# Nanobody substitutions against a PCRF domain-containing protein

The target was a PCRF domain-containing protein from Nitrospirota, possibly just one domain of it.

Target sequence: MTNEDNVASELLGEITTLLNRFPKVLEHRAAEIEATGKDPELASKLAKGADAMRDSGNLYITWARHFAGLSEGTSDAADDEDESGTFDV

Starting nanobody (VHH): QVQLVETGGGLVQPGGSLKLSCAASGSLFRNSAMGWYRQAPGKQRELVATMASSGITKSEDSVKGRFTISRDNAKNTVYLQMNSLKPEDTAVYYCNALQIGGGLLDYWGQGTQVTVSS

Predicted structure:
């Protein structure tokens, strides 16, 4: 029996992991290419692409977390976010 | 050390306007999706509007057309311009910075009270 109330949150965790990894792969590849000196334009394009992917990923996760919380009816303190006092700086 | 500081809250009449500010460290500002959330008494905190470091914005439907998120990159500051305020907009407004780095990294300000009342 599947717990459908948790599917969005579980997917969010998997998506977050992949959104973190993919830009790093691009950055690593850009650094390898840059070290050869053979194609600085491609190295630059991949590095800039990694930044763009990271930026888009942050925005995606912000709204995905919001809608996952609405979907579960519990975007509150009982899950990944405590009551209003959880986020001190 | 406080990394996000909200200002600009206060008491305003229905139909009025306020502009909230959130000053962030430069590194946090450049690497995060910046956002405004609000929490009314007895309610869950809800997302209001976001801005990616690229400048792309998105707002919740309940505030579309009335609230505008903007920024000043030189000051590492995001703003929330709130127009046509209604009593249901009364809440503590929080600035948030979110980035992905080995997990979700959330940073929150202390909040600023907005009260819309005659």
């Amino acid at each position: 029996m599947t717990n459908e109330d948790n599917v969005a949150s579980e997917l969010l965790g998997e998506i977050t992991t992949l959104l973190n990894r993919f830009p790093k792969v691009l950055e690593h590849r850009a650094a390898e290419i840059e070290a050869t000196g053979k194609d600085p334009e491609l190295a630059s394009k991949l590095a800039k692409g990694a930044d763009a992917m990271r930026d888009s990923g942050n925005l995606y996760i912000t709204w995905a977390r919001h809608f996952a919380g609405l979907s579960e009816g519990t975007s509150d303190a009982a899950d990944d976010e405590d009551e209003s006092g959880t986020f001190d700086v | 050390q406080v990394q996000l500081v909200e200002t600009g809250g206060g008491l305003v009449q229905p139909g009025g306007s306020l502009k909230l500010s959130c000053a962030a460290s430069g590194s946090l500002f450049r690497n995060s999706a910046m956002g405004w959330y609000r929490q009314a008494p007895g309610k869950q905190r809800e997302l209001v509007a976001t801005m990616a470091s690229s400048g792309i914005t998105k707002s919740e439907d309940s505030v579309k057309g009335r609230f505008t998120i903007s920024r000043d990159n030189a000051k590492n500051t995001v703003y929330l311009q709130m127009n046509s305020l209604k009593p249901e907009d009364t809440a503590v407004y929080y600035c948030n910075a979110l980035q992905i780095g080995g997990g979700l990294l959330d940073y929150w300000g202390q909040g600023t009270q907005v009260t819309v009342s005659s």

All structures and binding outcomes here came from a predictive model, and none was measured.

## CDR2 against target Asp55, Leu59 and Trp63

The first mutant combined Ala52→Asn and Ser53→Thr in the binder's CDR2 (numbering runs sequentially along each chain). Ala52 had rested against target Leu59, while Ser53 had hydrogen-bonded to target Asp55 through both backbone and side chain. The pair was computed to be strongly unfavorable, so the starting design remained the parent sequence. No reliable binding mode emerged; the larger side chains may have crowded the loop.

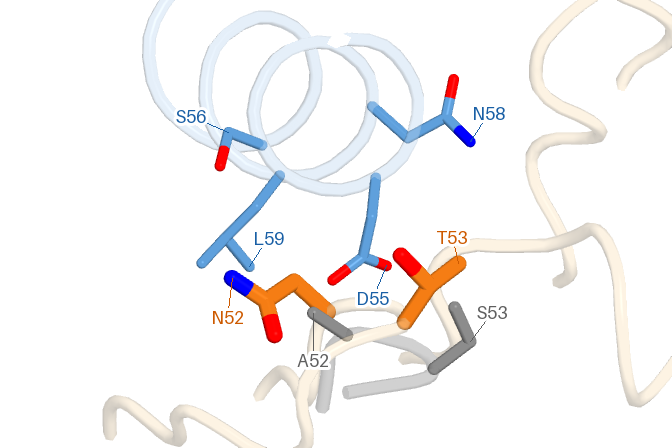
Ala52→Asn and Ser53→Thr overlaid on the parent pose, with old side chains gray, new ones orange, and target Asp55, Asn58 and Leu59 blue. Here and below, any dashes link polar atoms that lie close in one sampled model; the text goes by what most predictions agree on, which may be fewer bonds.

Ala52→Tyr, alone, put an aromatic ring where a methyl group had met target Leu59. It ranked far lower than the parent sequence. The complex could not be modelled with confidence, suggesting too little room for a ring there.

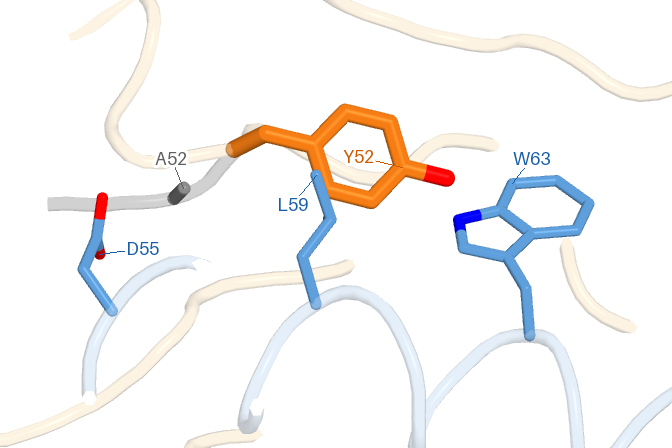
Ala52→Tyr superimposed on the parent pose, beside target Asp55, Leu59 and Trp63.

Next came Thr50→Ser with Ile56→Leu. Thr50 had contacted target Thr62 and Trp63, hydrogen-bonding to the latter, and Ile56 had leaned on target Leu59. This mutant was predicted to bind much more weakly, and its placement was uncertain. Serine keeps the hydroxyl but drops a methyl, and leucine only moves a branch, so exact shape probably mattered at one or both sites.

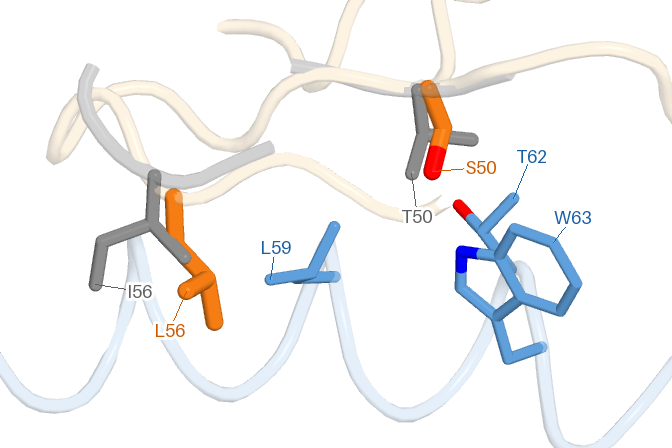
Thr50→Ser and Ile56→Leu on the parent pose, with target Leu59, Thr62 and Trp63.

## The loops around target Asn58

In CDR3, Leu98→His replaced a side chain that had lain against target Asn58 and Ile61. It was inferior by the score to the unchanged parent sequence. No dependable geometry was obtained, but a polar imidazole may have been a poor partner for the hydrocarbon of Ile61.

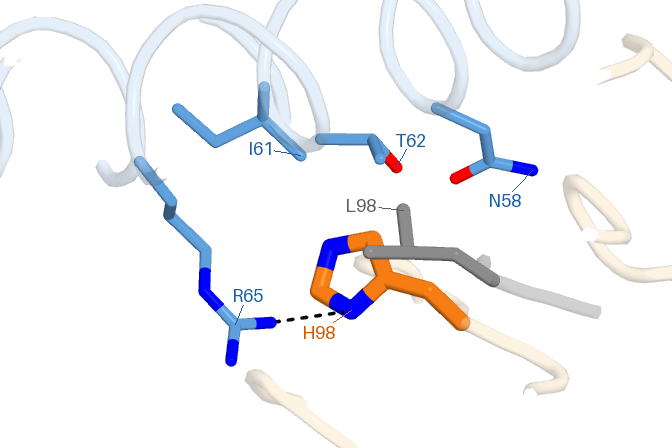
Leu98→His near target Asn58, Ile61, Thr62 and Arg65.

Asn31→Arg, Lys58→Phe and Ile100→Tyr altered all three loops. The backbones of Asn31 and Ile100 had hydrogen-bonded to target Asn58, and binder Lys58 had lain along target Trp63. Ile100 had also covered target Thr16, Leu19, Asn20, Gly57 and Ile61. The combination was expected to reduce affinity. Tyrosine might have been too large for that patch, but without a trustworthy complex no substitution could be singled out.

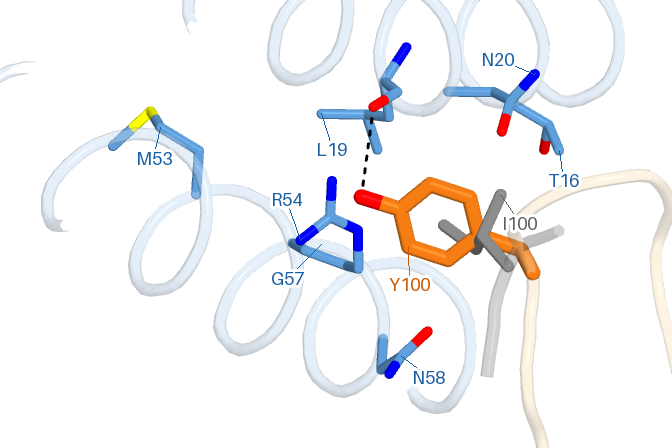
Ile100→Tyr among target Thr16, Leu19, Asn20, Gly57 and Asn58.

Gln99→Ala shortened a CDR3 residue that had only grazed target Asn58. The mutant ranked far lower and had no well-defined position on the target. So slight a contact did not explain the drop; perhaps the glutamine supported the loop's own conformation.

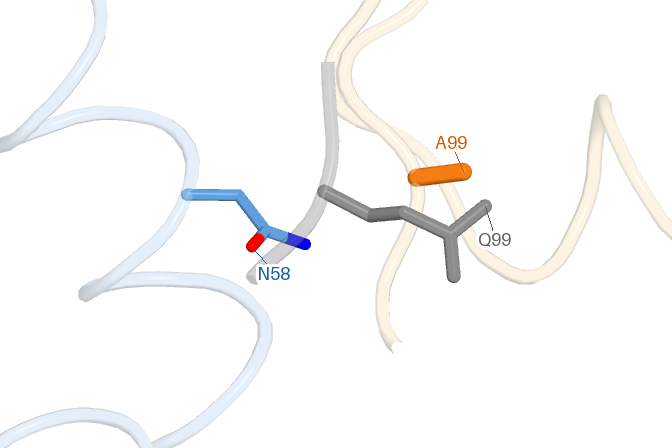
Gln99→Ala overlaid on the parent pose, next to target Asn58.

Asn31→Gly, Ala52→Val and Ser53→Gly changed residues that had met target Asn58, Leu59 and Asp55, respectively. Together they were computed to be highly unfavorable. The binding mode was unresolved. The glycines could have loosened their loops, losing the serine hydroxyl could have cost a hydrogen bond, or valine could have been too wide.

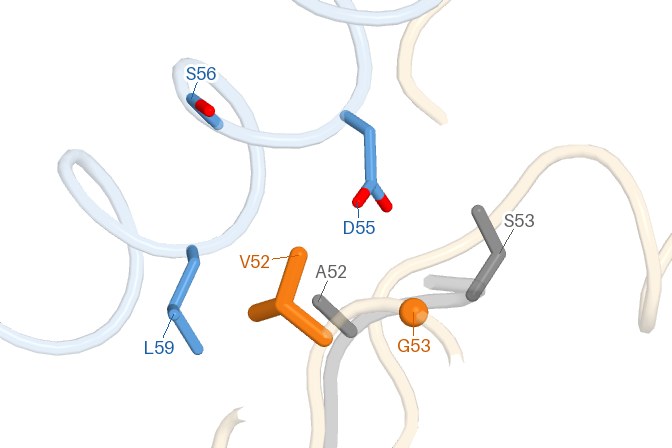
Ala52→Val and Ser53→Gly on the parent pose, with target Asp55, Ser56 and Leu59.

Another mutant carried Ala52→Tyr, Leu98→Ile and Asp106→Gly. Ala52 had touched target Leu59, Leu98 had touched target Asn58 and Ile61, and Asp106 had formed a salt bridge with target Arg65. It was predicted to bind far more weakly, with no convincing docked arrangement. The tyrosine had caused a large drop alone, so little could be learned about its companions.

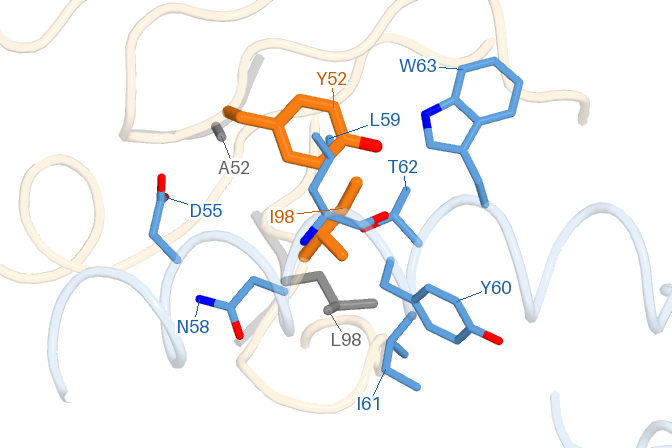
Ala52→Tyr and Leu98→Ile superimposed on the parent pose, near target Asp55, Asn58, Leu59 and Ile61.

Ser54→Asp was paired with Ile100→Leu. Ser54 had hydrogen-bonded to target Asp55 through backbone and hydroxyl, and Ile100 had spanned the patch between target Thr16 and Ile61. The pair ranked lower and could not be placed reliably. Repulsion between the new carboxylate and Asp55 was a plausible cause, although the leucine was not tested separately.

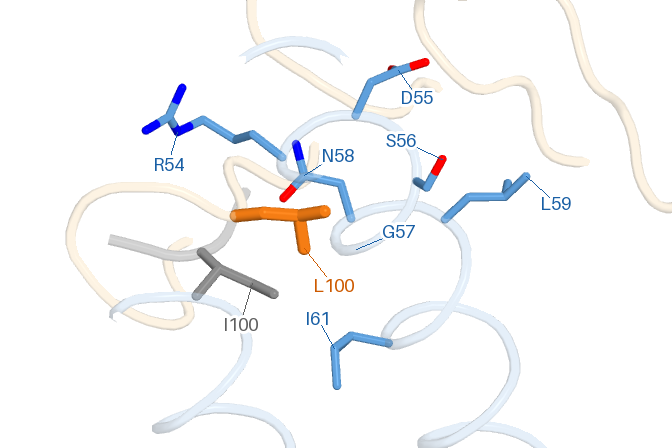
Ile100→Leu overlaid on the parent pose, beside target Gly57, Asn58 and Ile61.

Ala52→Leu offered target Leu59 a longer aliphatic neighbor than the original methyl. It was expected to reduce affinity, and the modelled complex was again doubtful. Every mutant that enlarged position 52 had lost ground, consistent with limited space there. The starting design was still the parent sequence.

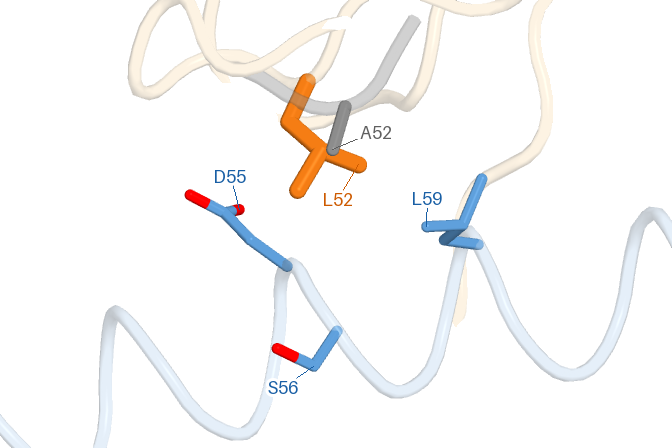
Ala52→Leu with target Asp55, Ser56 and Leu59.

## The helical surface at target Asn20 and Ile61

Ile100→Asn put an amide where isoleucine had contacted target Thr16, Leu19, Asn20, Gly57 and Ile61. It was superior by the score and became the parent sequence. Asn100 stayed against Asn20 and Ile61 and hydrogen-bonded to the backbone of Thr16, while binder Asn31 lost its backbone bond to target Asn58. Satisfying a polar backbone group may have been worth more than broad hydrophobic coverage.

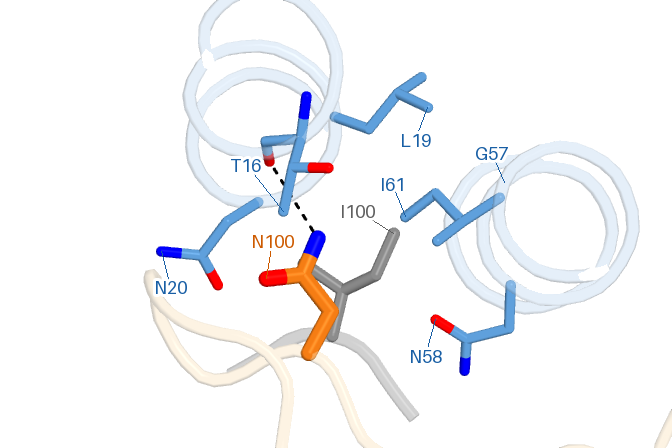
Ile100→Asn among target Thr16, Asn20, Asn58 and Ile61.

Ala33→Leu, Lys58→Met and Leu98→Phe followed. In the new parent sequence, Ala33 of CDR1 had touched target Asn58, binder Lys58 had touched target Trp63, and Leu98 had touched target Ile61. The mutant was predicted to bind more tightly, and all three substitutions were carried forward.

The binder shifted, with Leu33 reaching target Asn58, Leu59 and Thr62, Met58 staying on Trp63, and Phe98 covering target Asn58, Ile61 and Arg65. Asn100 gained a backbone hydrogen bond to Asn58, while binder Thr50 and Leu104 drew away from Thr62 and Ile61, respectively. Larger nonpolar side chains probably filled space along the helix, though this mutant could not separate their contributions.

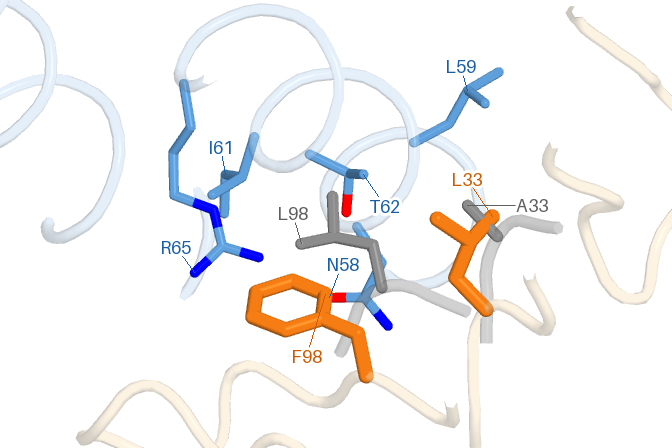
Leu98→Phe and Ala33→Leu against target Asn58, Leu59, Ile61, Thr62 and Arg65.

Asn100→Thr changed the residue that had bonded to the target's Thr16 backbone and Asn58 while resting on its Asn20 and Ile61. This was computed to be unfavorable and was not kept. In a shifted pose, threonine touched Asn20 and hydrogen-bonded to Asn58, but the Thr16 bond and Ile61 contact were gone, perhaps because it was too short. New contacts from binder Gln44 to target Asp79 and from the Gly101 backbone to target Asn20 apparently did not compensate.

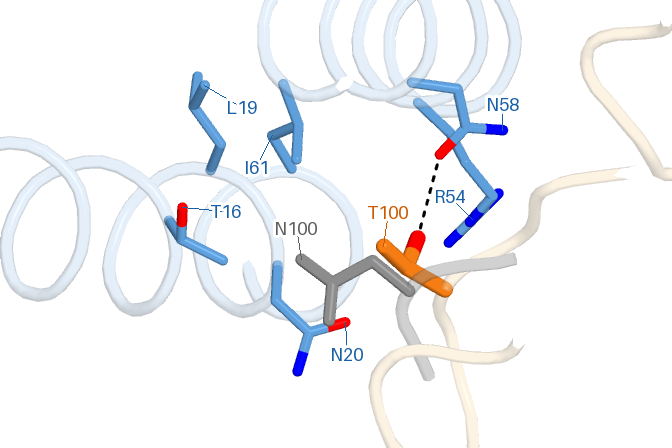
Asn100→Thr near target Thr16, Asn20, Asn58 and Ile61.

## CDR2 and CDR3 near target Asn20, Asp55 and Arg65

Ser59→Ala, Gly101→Asp and Asp106→His came together. Binder Ser59 and Gly101 had only brushed target Trp63 and Asn20, respectively, whereas Asp106 had held the salt bridge to target Arg65. The mutant ranked about level with the parent sequence, which was retained.

All three new residues made only marginal contact: Ala59 with target Trp63, Asp101 with Asn20 and Lys24, and His106 with Arg65 and Glu81. Binder Phe98 lost touch with Arg65, and Gln44 gained a hydrogen bond to the backbone of target Ser75. The salt bridge thus seemed dispensable, or its loss was offset.

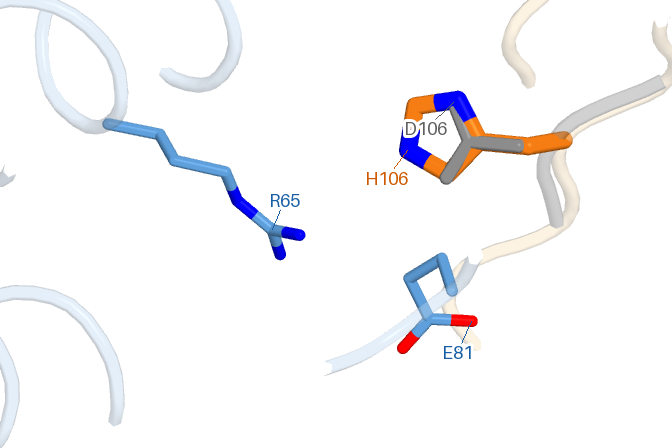
Asp106→His beside target Arg65 and Glu81, with the earlier binder overlaid on the new pose.

Gly101→Phe added a ring to a position that had scarcely reached target Asn20. Predicted affinity was essentially unchanged, and the substitution was not adopted. The ring merely skimmed target Asn20 and Arg54, so it probably found little surface to bury. Elsewhere, binder Ser53 lost its side-chain bond to target Asp55.

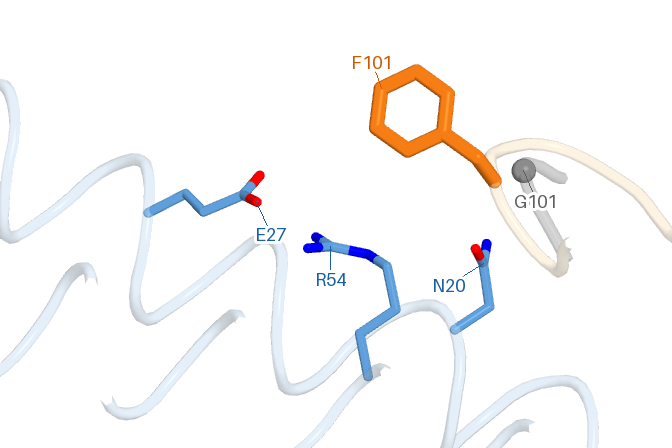
Gly101→Phe with target Asn20, Glu27 and Arg54.

Ser53→Ile and Gly101→Ala removed a hydroxyl that had bonded to target Asp55 and added a methyl near target Asn20. The pair was expected to enhance affinity and entered the parent sequence. Ile53 kept the backbone bond to Asp55 and settled its side chain against that residue, Ala101 hardly met Asn20, and binder Gln44 gained a bond to the backbone of target Ser75. The added packing at position 53 was a plausible explanation, but neither substitution was isolated.

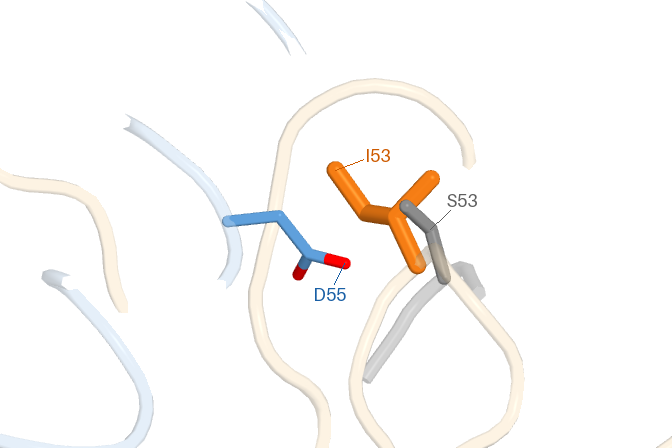
Ser53→Ile at target Asp55, with the earlier binder superimposed on the new pose.

Phe98→Leu restored the original residue where the ring had covered target Asn58, Ile61 and Arg65. It was inferior by the score, so phenylalanine stayed. The binder moved, and leucine retained only the Asn58 contact. Binder Leu104 regained Ile61, but framework Tyr37 and Gln44 lost their hold on target Asp76 and Ser75. This single reversal supported a contribution from Phe98 itself, probably through its wider reach.

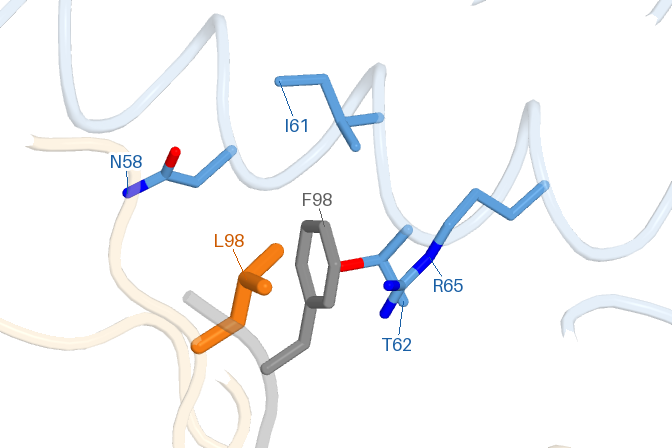
Phe98→Leu facing target Asn58, Ile61, Thr62 and Arg65.

Ile53→Ser, Ile56→Leu and Asp106→Gly were then combined. Ile53 had sat against target Asp55, Ile56 had lightly touched target Leu59, and Asp106 had paired with target Arg65. The mutant was predicted to bind much more weakly and was set aside.

Ser53 recovered its hydroxyl bond to Asp55, Leu56 pressed against Leu59, and binder Met58 traded target Leu59 for Phe67. Gly106 lost the salt bridge and only grazed target Asp82 and Ser84. The contacts did not fully explain so large a drop, since the His106 mutant had tolerated losing that bridge. Glycine may have made CDR3 too flexible, or the CDR2 changes may have fitted less well.

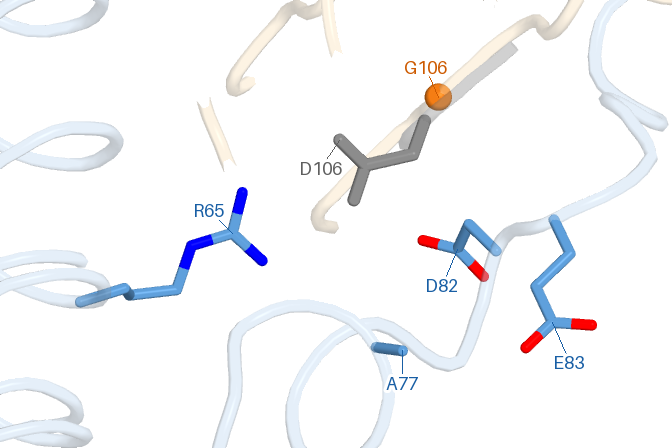
Asp106→Gly near target Arg65, Ala77, Asp82 and Glu83.

Ser59→Pro, Phe98→Ile and Asn100→Thr formed another mutant. Binder Ser59 had brushed target Trp63, Phe98 had spanned target Asn58, Ile61 and Arg65, and Asn100 had rested on target Asn20 and Ile61. It ranked far lower than the parent sequence and gave no credible binding mode. Losing Phe98 and introducing Thr100 had each been costly before, and proline may have strained the backbone as well.

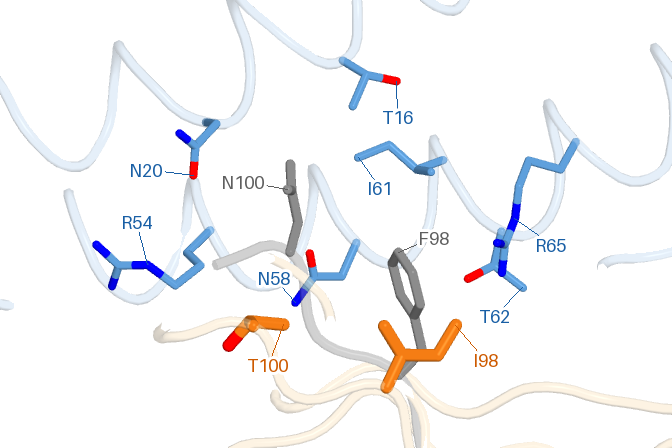
Phe98→Ile and Asn100→Thr on the parent pose, with target Thr16, Asn20, Asn58, Ile61 and Arg65.

## The whole interface

The best design carried Ala33→Leu, Ser53→Ile, Lys58→Met, Leu98→Phe, Ile100→Asn and Gly101→Ala. It ranked far higher than the start, and its interface was predicted with confidence.

Its sequence was: QVQLVETGGGLVQPGGSLKLSCAASGSLFRNSLMGWYRQAPGKQRELVATMAISGITMSEDSVKGRFTISRDNAKNTVYLQMNSLKPEDTAVYYCNAFQNAGGLLDYWGQGTQVTVSS

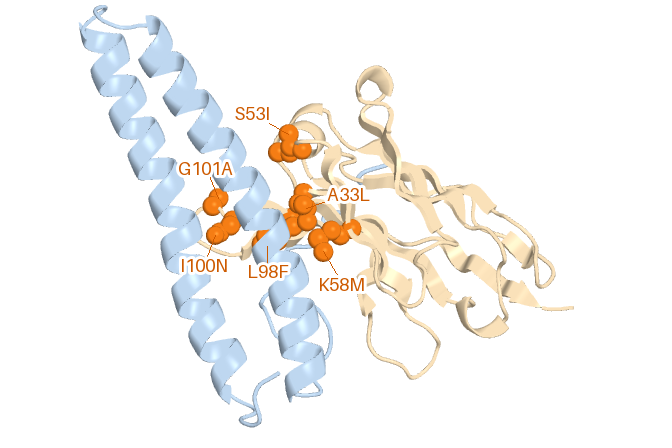
The final complex, with the target pale blue, the binder pale orange and the side chains that differ from the start as orange spheres.

The predictions favored nonpolar coverage of the target helix from Asn58 to His66. Binder Leu33, Leu47, Met58 and Phe98 supplied it, with the clearest evidence for phenylalanine at 98. Around this core, binder Thr50 hydrogen-bonded to target Trp63, Glu60 to target His66, and Ser54 and the Ile53 backbone to target Asp55, while Asp106 paired with target Arg65. Framework Tyr37, Gln44 and Arg45 met the target loop from Thr74 to Asp76, but were never varied.

At binder position 100, the predictions preferred asparagine to isoleucine or threonine. In the final model it lay against target Asn20 and Ile61 without its earlier Thr16 bond, so that bond may not have been essential. Position 101 made little contact and tolerated varied side chains.

The predictions argued against enlarging Ala52, trimming Gln99 to alanine or putting histidine at 98. Less certainly, because they appeared only in combinations, they also disfavored serine at 50, aspartate at 54, leucine at 56 and glycine at 106. Overall, they favored a binder that stayed small at 52, was broad and nonpolar at 33 and 98, and presented an amide at 100.